Designing a minibinder for a DUF4170 domain-containing protein from Alphaproteobacteria

Target sequence: MSRQDLYLVFGGALVDPRENVLAEPDKTDVVGVFATYDAALKAWRGRSQANVDDAYVRYFIAPLHRLMHPDEEGV

Starting binder: SELKELLKVINAAIILSRFAIKMPEHQKLVIVILKKLFSRYPMGEKMVKMLSEMEGMNEEERKEGFKEVIEEAKKLREEVEKLLQ

Folding the sequences together gives this model.
């Protein structure tokens, strides 16, 4: 299999809670890369709950296998 | 295992580098993400150095840098896969 589901979980403080723009990209909290959505969701939930009192901190799950069009994958 | 985790990081690096070549506005974020991921592993030291050098480059130089990152990631993947056999 040259294709693999991969999920990146990362986050940090936003410029504006209404926009998904990191205020300090150099301080991005990179949680990890996960092979399943369930593992990514657990990591995402843990970090989100740890920062629940800060409306400006947000975490994301990026499905890397869908970031590019399928015909450009070579993993 | 630590090698299996590194393998996921390597595969993520190939995907994210291709993305950064196609979408230059994300180059700086991709560099940060990959540096932090590879910094967790001794075998990632060369990759971290390559990415750090790219921070001082312009957009077109960074595109070439990401192509080099992809080549290095493929070499590293072969090494990790051999160790997992």
């Amino acid at each position: 299999m040259s294709r693999q589901d991969l999920y990146l979980v990362f986050g940090g403080a936003l410029v504006d809670p209404r926009e998904n723009v990191l205020a300090e990209p150099d301080k991005t909290d990179v949680v990890g890369v996960f092979a399943t959505y369930d593992a990514a969701l657990k990591a995402w939930r843990g970090r989100s709950q740890a920062n629940v009192d800060d409306a400006y901190v947000r975490y994301f799950i990026a499905p890397l296998h869908r970031l590019m069009h399928p015909d450009e994958e070579g993993v | 295992s630590e090698l299996k985790e590194l393998l996921k990081v390597i595969n993520a690096a190939i995907i994210l580098s291709r993305f950064a070549i196609k979408m230059p506005e994300h180059q700086k974020l991709v560099i940060v993400i990959l540096k932090k991921l590879f910094s967790r592993y001794p075998m990632g030291e060369k990759m971290v150095k390559m990415l750090s050098e790219m921070e001082g480059m312009n957009e077109e130089e960074r595109k070439e840098g990401f192509k080099e990152v992809i080549e290095e990631a493929k070499k590293l993947r072969e090494e990790v896969e051999k160790l997992l056999q």

All structures and effects on binding described here are computed predictions, not measurements.

Trial 1 makes the mutations K8S, K36N and L37I in the starting binder, the current lead. Lys8, in its first helix, touches the target's Leu6. In its second helix, Lys36 lies against target Thr28 and Val30, and Leu37 against Val30 and Val33. How does the design respond?

Result: The predicted effect is strongly negative, and no reliable binding arrangement emerges. Shorter side chains at 8 and 36 may cover less nonpolar surface, but there are no contacts to confirm this. As with any trial that ranks lower, the mutations are discarded.

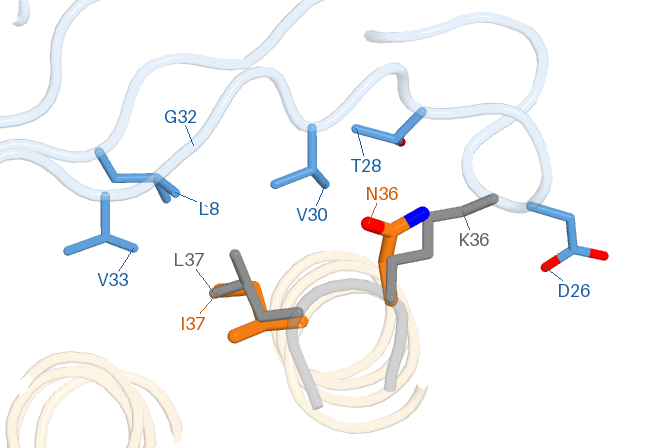
K36N and L37I near target Thr28, Val30 and Val33, with old side chains in gray, new ones in orange and target residues in blue. Dashes in these pictures mark polar contacts in a single prediction; the text follows the consensus of the predictions, so the two can differ.

Trial 2 combines L16F, I33M and R77Q. The binder's Leu16 contacts target Leu64, Ile33 meets the target's Leu8 and Val30, and Arg77, in the fourth helix, grazes Gly74 and Val75. What happens to the predicted binding?

Result: This variant ranks far lower and cannot be placed on the target with confidence. The phenylalanine or methionine may fit poorly where a branched side chain sat, though the cause remains open.

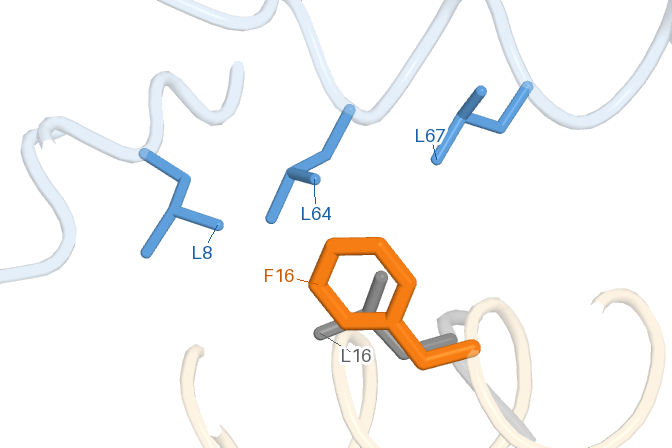
L16F beside target Leu8, Leu64 and Leu67.

Trial 3 changes the first helix with K8L, N11E and R18S. The binder's Lys8 rests on target Leu6, Asn11 on Val75 and Arg18 on Met68. Where does this variant rank?

Result: It ranks higher and becomes the current lead. The binder's new Leu8 touches target Leu6, Val33, Phe34 and Ala35, a nonpolar patch that plausibly suits leucine better than charged lysine. Glu11 only brushes Leu6, while Ser18 still meets Met68. The predicted gain comes even though binder Ile14 and Ile15 leave Val75 and Lys22 loses its salt bridge to target Glu72.

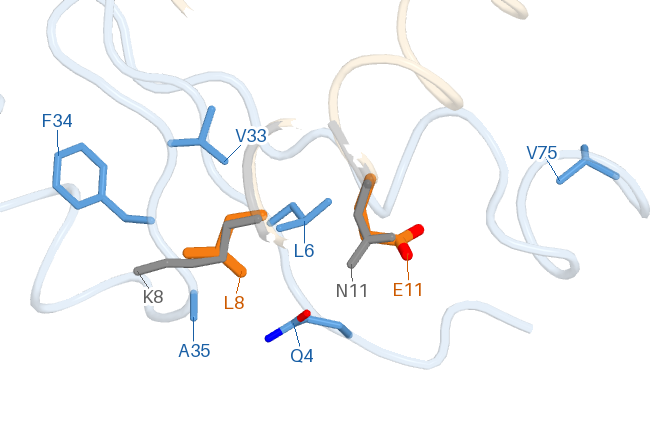
K8L and N11E with target Leu6, Val33, Phe34, Ala35 and Val75.

Trial 4 introduces L8F, I15Y and R40I. Binder Leu8 covers the patch just described, and Ile15 sits against target Leu64, Leu67 and Met68. Arg40, in the second helix, hydrogen-bonds to the backbone of target Val30 and Val31. What follows from these swaps?

Result: They are predicted to weaken binding. Binder Tyr15 reaches new partners, including target His65 and His69, but Phe8 gives up Val33 and Phe34, and Ile40 makes no lasting contact. An isoleucine side chain cannot donate hydrogen bonds, so the lost link to the target's strand may contribute.

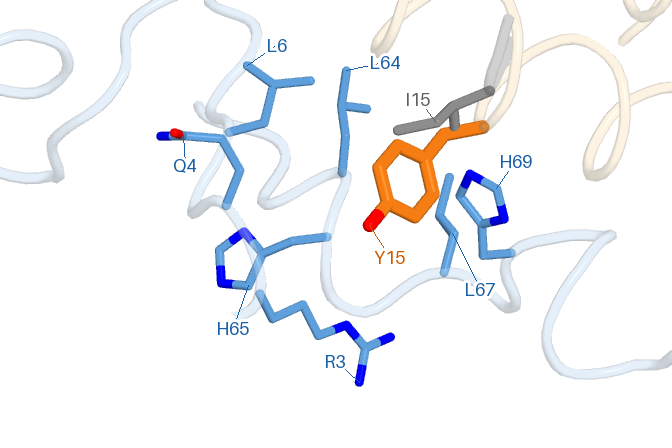
I15Y among target Leu6, Leu64, His65, Leu67 and His69.

Trial 5 applies E11N, S18Y and K22R. In the current lead, Glu11 skims target Leu6, Ser18 touches Met68, and Lys22 is only loosely in contact with Met68 and Glu73. Is the effect likely to be positive or negative?

Result: The predicted effect is positive, and all three mutations are carried forward in a new current lead. The restored Asn11 hydrogen-bonds to target Gln4 and touches Val75. Binder Tyr18 lies against Met68 and Glu72 and hydrogen-bonds to the backbone of Glu73. Arg22 contacts His69, forms a salt bridge with Glu72 and hydrogen-bonds to the backbone of Leu67. Binder Ile14 and Ile15 also regain Val75, with Ile14 reaching Gly74. Together, the mutations seem to secure the target's acidic C-terminal tail.

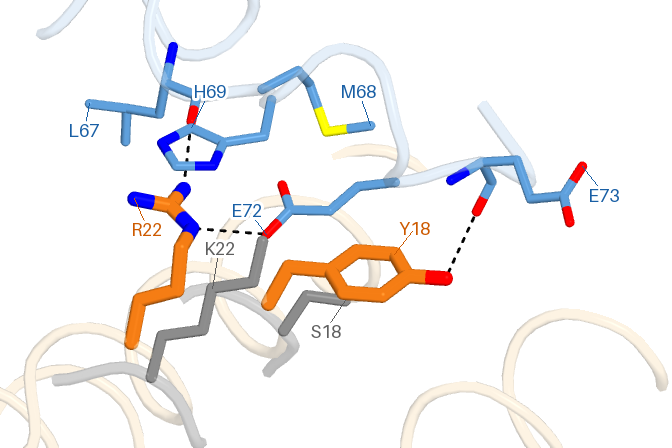
K22R and S18Y with target Leu67, Met68, His69, Glu72 and Glu73.

Trial 6 tries N11S, R22D and K36I. Binder Asn11 engages target Gln4 and Val75, Arg22 engages Leu67, His69 and Glu72, and Lys36 rests on Val30. How does affinity respond in the model?

Result: The mutations are expected to reduce affinity. Binder Ile36 keeps Val30, but Ser11 lacks the bond to Gln4, and Asp22 merely grazes His69. A negative charge replacing the partner of target Glu72 is a likely cause.

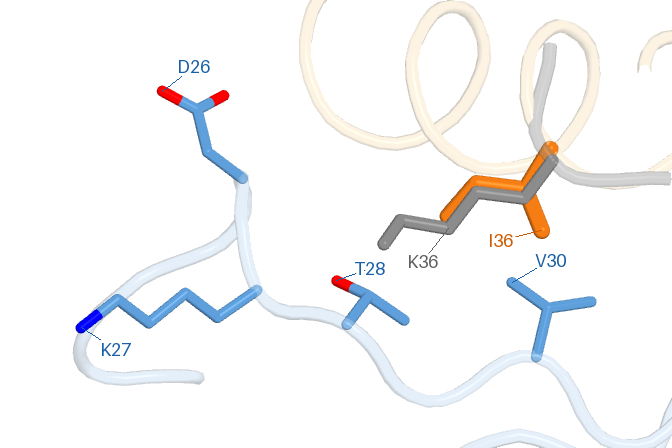
K36I near target Asp26, Thr28 and Val30.

Trial 7 consists of F19V, I33T and R40L. Binder Phe19 touches target Leu67, Ile33 touches the target's Leu8 and Val30, and Arg40 bonds to the backbone of Val30 and Val31. What comes of replacing them?

Result: There is a large predicted loss. Binder Val19 and Thr33 keep the same partners, though smaller side chains probably bury less of them. Leu40 has no steady partner, and the hydrogen bonds from binder Tyr18 and Arg77 to the tail's backbone disappear. A new salt bridge from binder Lys74 to target Glu73 evidently does not compensate.

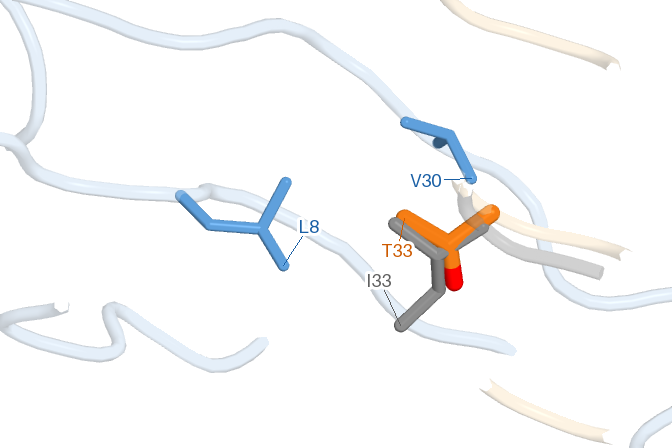
I33T facing target Leu8 and Val30.

Trial 8 brings together I14V, Y18V and F19L. Binder Ile14 contacts target Gly74 and Val75, Tyr18 contacts Met68, Glu72 and Glu73, and Phe19 contacts Leu67. How do these smaller nonpolar residues compare?

Result: The design ranks much lower. Binder Val14 and Leu19 make no sustained contact, Val18 hardly reaches Met68, and Asn11 and Ile15 let go of Val75. This face of the helix appears to need enough side-chain length to reach the target.

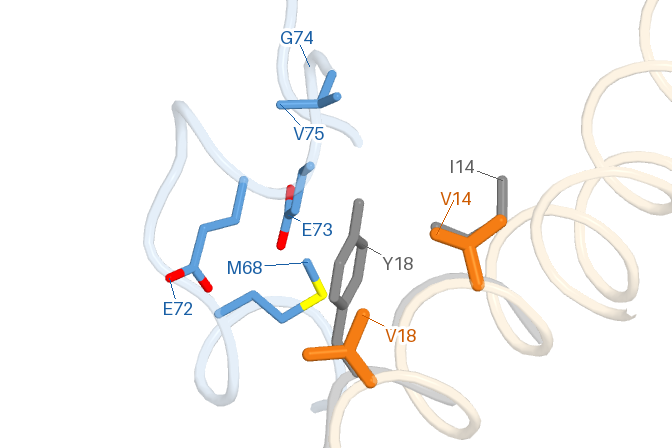
Y18V and I14V alongside target Met68, Glu72, Glu73, Gly74 and Val75.

Trial 9 makes L8I, R40M and R77M. Binder Leu8 occupies the patch around target Val33, Arg40 bonds to the backbone of Val30 and Val31, and Arg77 to that of Gly74. What is the predicted effect?

Result: It is strongly negative, with no trustworthy model of the complex. Methionine cannot reproduce arginine's hydrogen bonds, which may matter, but the blame cannot be apportioned.

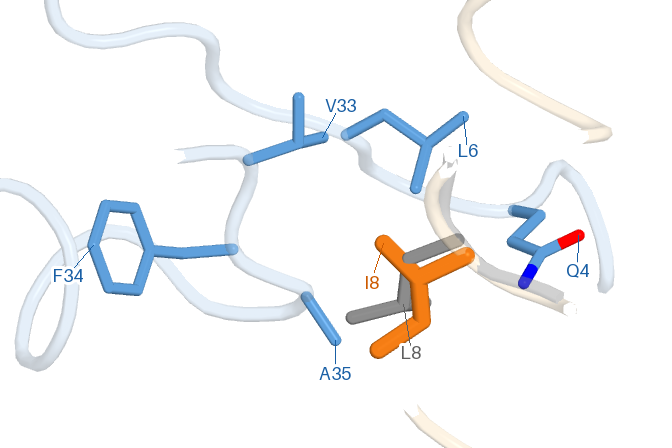
L8I near target Leu6, Val33, Phe34 and Ala35.

Trial 10 pairs L8I with Y18E and K36E. Binder Leu8 spans target Leu6, Val33, Phe34 and Ala35, Tyr18 lies along Met68, Glu72 and Glu73, and Lys36 touches Val30. How does this combination fare?

Result: It is predicted to weaken binding greatly. Binder Ile8 retains only Val33, perhaps because branching close to the backbone changes its fit. Glu18 retains only Met68, and Glu36 stays on Val30. Both glutamates add negative charge near acidic parts of the target, which may be unfavorable.

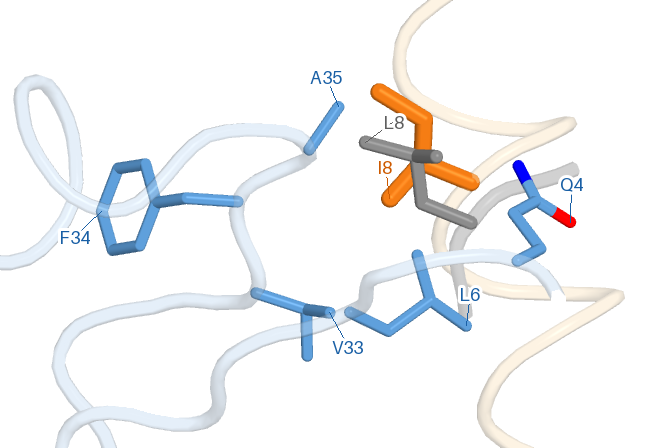
L8I with the target's Leu6 and Val33 to Ala35.

Trial 11 tests L8V, Y18K and L37I. Binder Leu8 and Leu37 share target Val33, Leu37 also meets Val30, and Tyr18 holds the stretch around Glu72. Which way does the ranking move?

Result: The variant ranks far lower. Binder Ile37 preserves its partners, but Val8, like isoleucine before it, touches only Val33. Lys18 contacts Glu72 without a salt bridge and loses Met68 and the bond to Glu73. Positive charge alone seems a poor substitute for tyrosine's ring and hydroxyl.

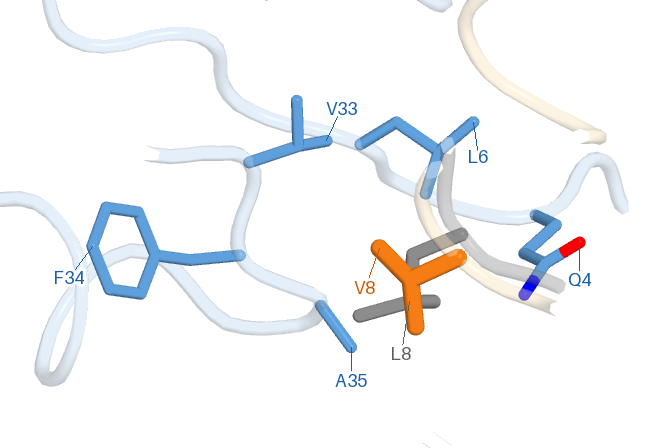
L8V opposite target Leu6, Val33, Phe34 and Ala35.

Trial 12 uses I15E, R22K and R40K. Binder Ile15 nestles among target Leu64, Leu67, Met68 and Val75. Arg22 bonds to Glu72 and the Leu67 backbone, and Arg40 to the backbone of Val30 and Val31. What does the model make of these changes?

Result: They give a predicted loss. Binder Glu15 keeps only Leu64, consistent with a charge being ill suited to this nonpolar cluster. Lys22 touches only Met68, and Lys40 finds no regular partner. Lysine preserves the charge but lacks arginine's broad guanidinium group, which may explain the missing bonds.

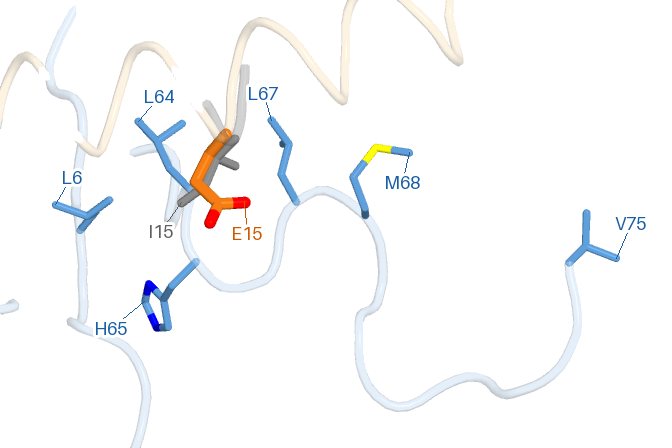
I15E amid target Leu64, Leu67, Met68 and Val75.

Trial 13 introduces N11E, I15E and F19N. Binder Asn11 meets target Gln4 and Val75, Ile15 sits in the cluster around Leu64, and Phe19 rests on Leu67. What should be expected?

Result: The predicted effect is negative. Binder Glu11 shifts to Leu6, Glu15 scarcely touches the target, and Asn19 has no stable contact. Since Glu11 was part of the gain in trial 3, the lost nonpolar packing at 15 and 19 is the likelier explanation.

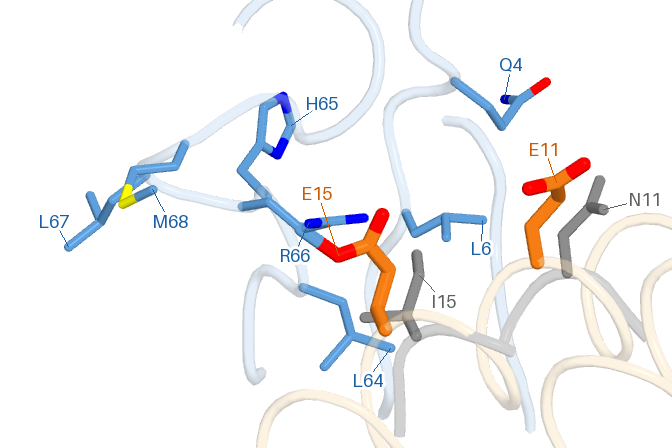
I15E and N11E near target Gln4, Leu6, Leu64 and Leu67.

Trial 14 combines L8D, K36R and L37A. Binder Leu8 covers the patch around target Val33, Lys36 touches Val30, and Leu37 touches both valines. How does the variant compare with the current lead?

Result: A sharp drop in affinity is expected, and the binder has no dependable placement. Aspartate at 8 and alanine at 37 would both remove nonpolar cover from target Val33, a plausible but unconfirmed reason.

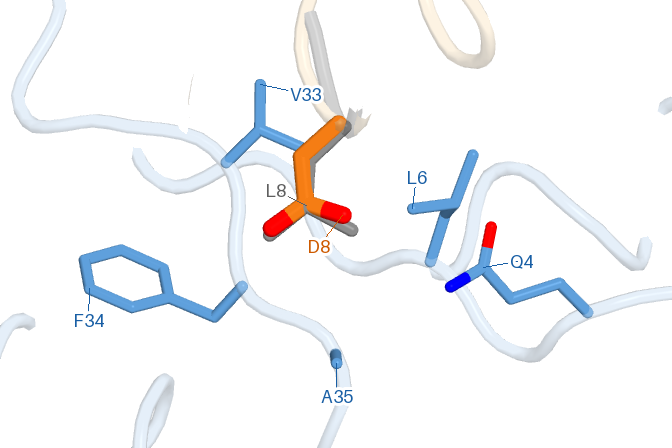
L8D, laid onto the earlier design's pose, by target Leu6, Val33, Phe34 and Ala35.

Trial 15 applies L8A, R22Q and R40Q. Binder Leu8 sits on target Leu6 and Val33 to Ala35, Arg22 bridges Leu67 and Glu72, and Arg40 bonds to Val30 and Val31. What effect do these mutations have?

Result: The predicted loss is large. Binder Ala8 only skims Leu6 and Val33, and neither glutamine holds a contact. Glutamine can donate hydrogen bonds, but it may be too short here, and it cannot form a salt bridge.

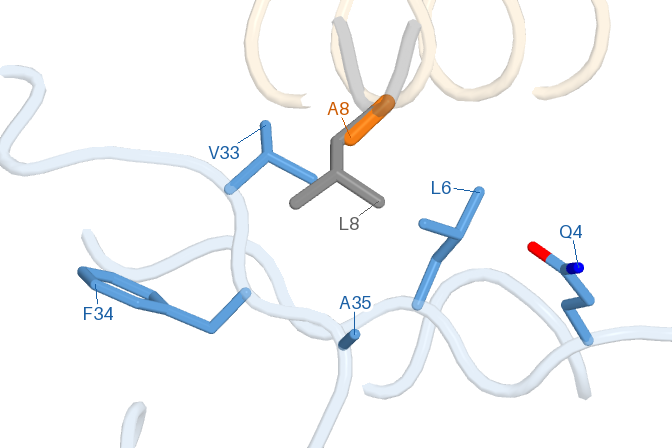
L8A across from target Leu6, Val33, Phe34 and Ala35.

Trial 16 makes L8R, R22M and K74I. Binder Leu8 lies on the nonpolar patch, Arg22 engages target Leu67, His69 and Glu72, and Lys74, in the fourth helix, brushes Glu73 and Gly74. How does this design rank?

Result: It ranks far lower. Binder Arg8 still touches Leu6, Phe34 and Ala35 and hydrogen-bonds to the Val33 backbone. Met22, however, meets only Met68, Ile74 has no steady contact, and Asn11 and Ile14 release the tail. Removing positive charges near that acidic segment may contribute, as may placing one on the nonpolar patch.

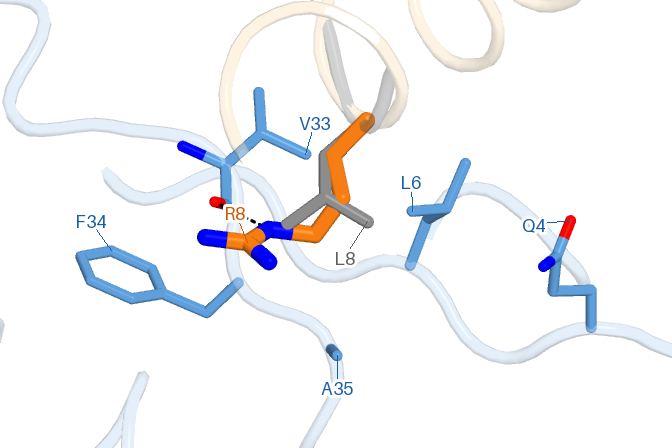
L8R with target Leu6, Val33, Phe34 and Ala35.

The best design overall comes from trial 5. It differs from the start by K8L, R18Y and K22R, ranks far higher, and has a confidently predicted interface.

Final binder: SELKELLLVINAAIILSYFAIRMPEHQKLVIVILKKLFSRYPMGEKMVKMLSEMEGMNEEERKEGFKEVIEEAKKLREEVEKLLQ

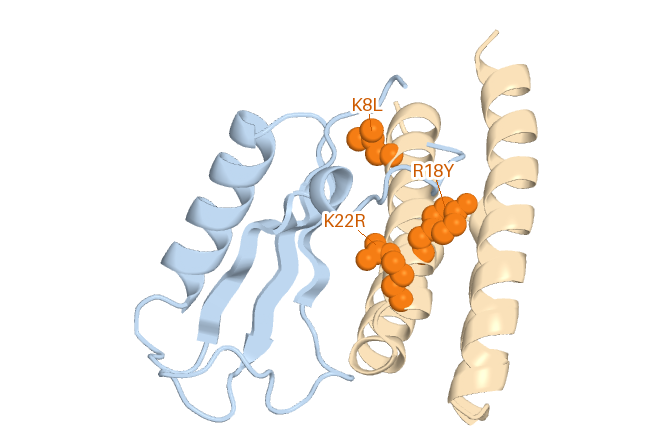
The whole final complex, with the target pale blue, the binder pale orange and the side chains that differ from the start as orange spheres.

Because mutations always came in groups, preferences at single positions are inferences. The predictions favor a nonpolar binder core: leucine at 8 for the target's Leu6 and Val33 to Ala35, Ile15, Leu16 and Phe19 for the region from Leu64 to Met68, and Ile33 and Leu37 for the strands bearing target Leu8, Val30 and Val33.

Around that core, they favor binder Tyr18 and Arg22 against the acidic tail, supported by Asn11, Ile14 and Arg77, and Arg40 for the backbone of target Val30 and Val31. They argue against shrinking the core side chains, replacing leucine at 8, placing acidic residues at 15, 18 or 22, and exchanging the arginines at 22 and 40, even for lysine.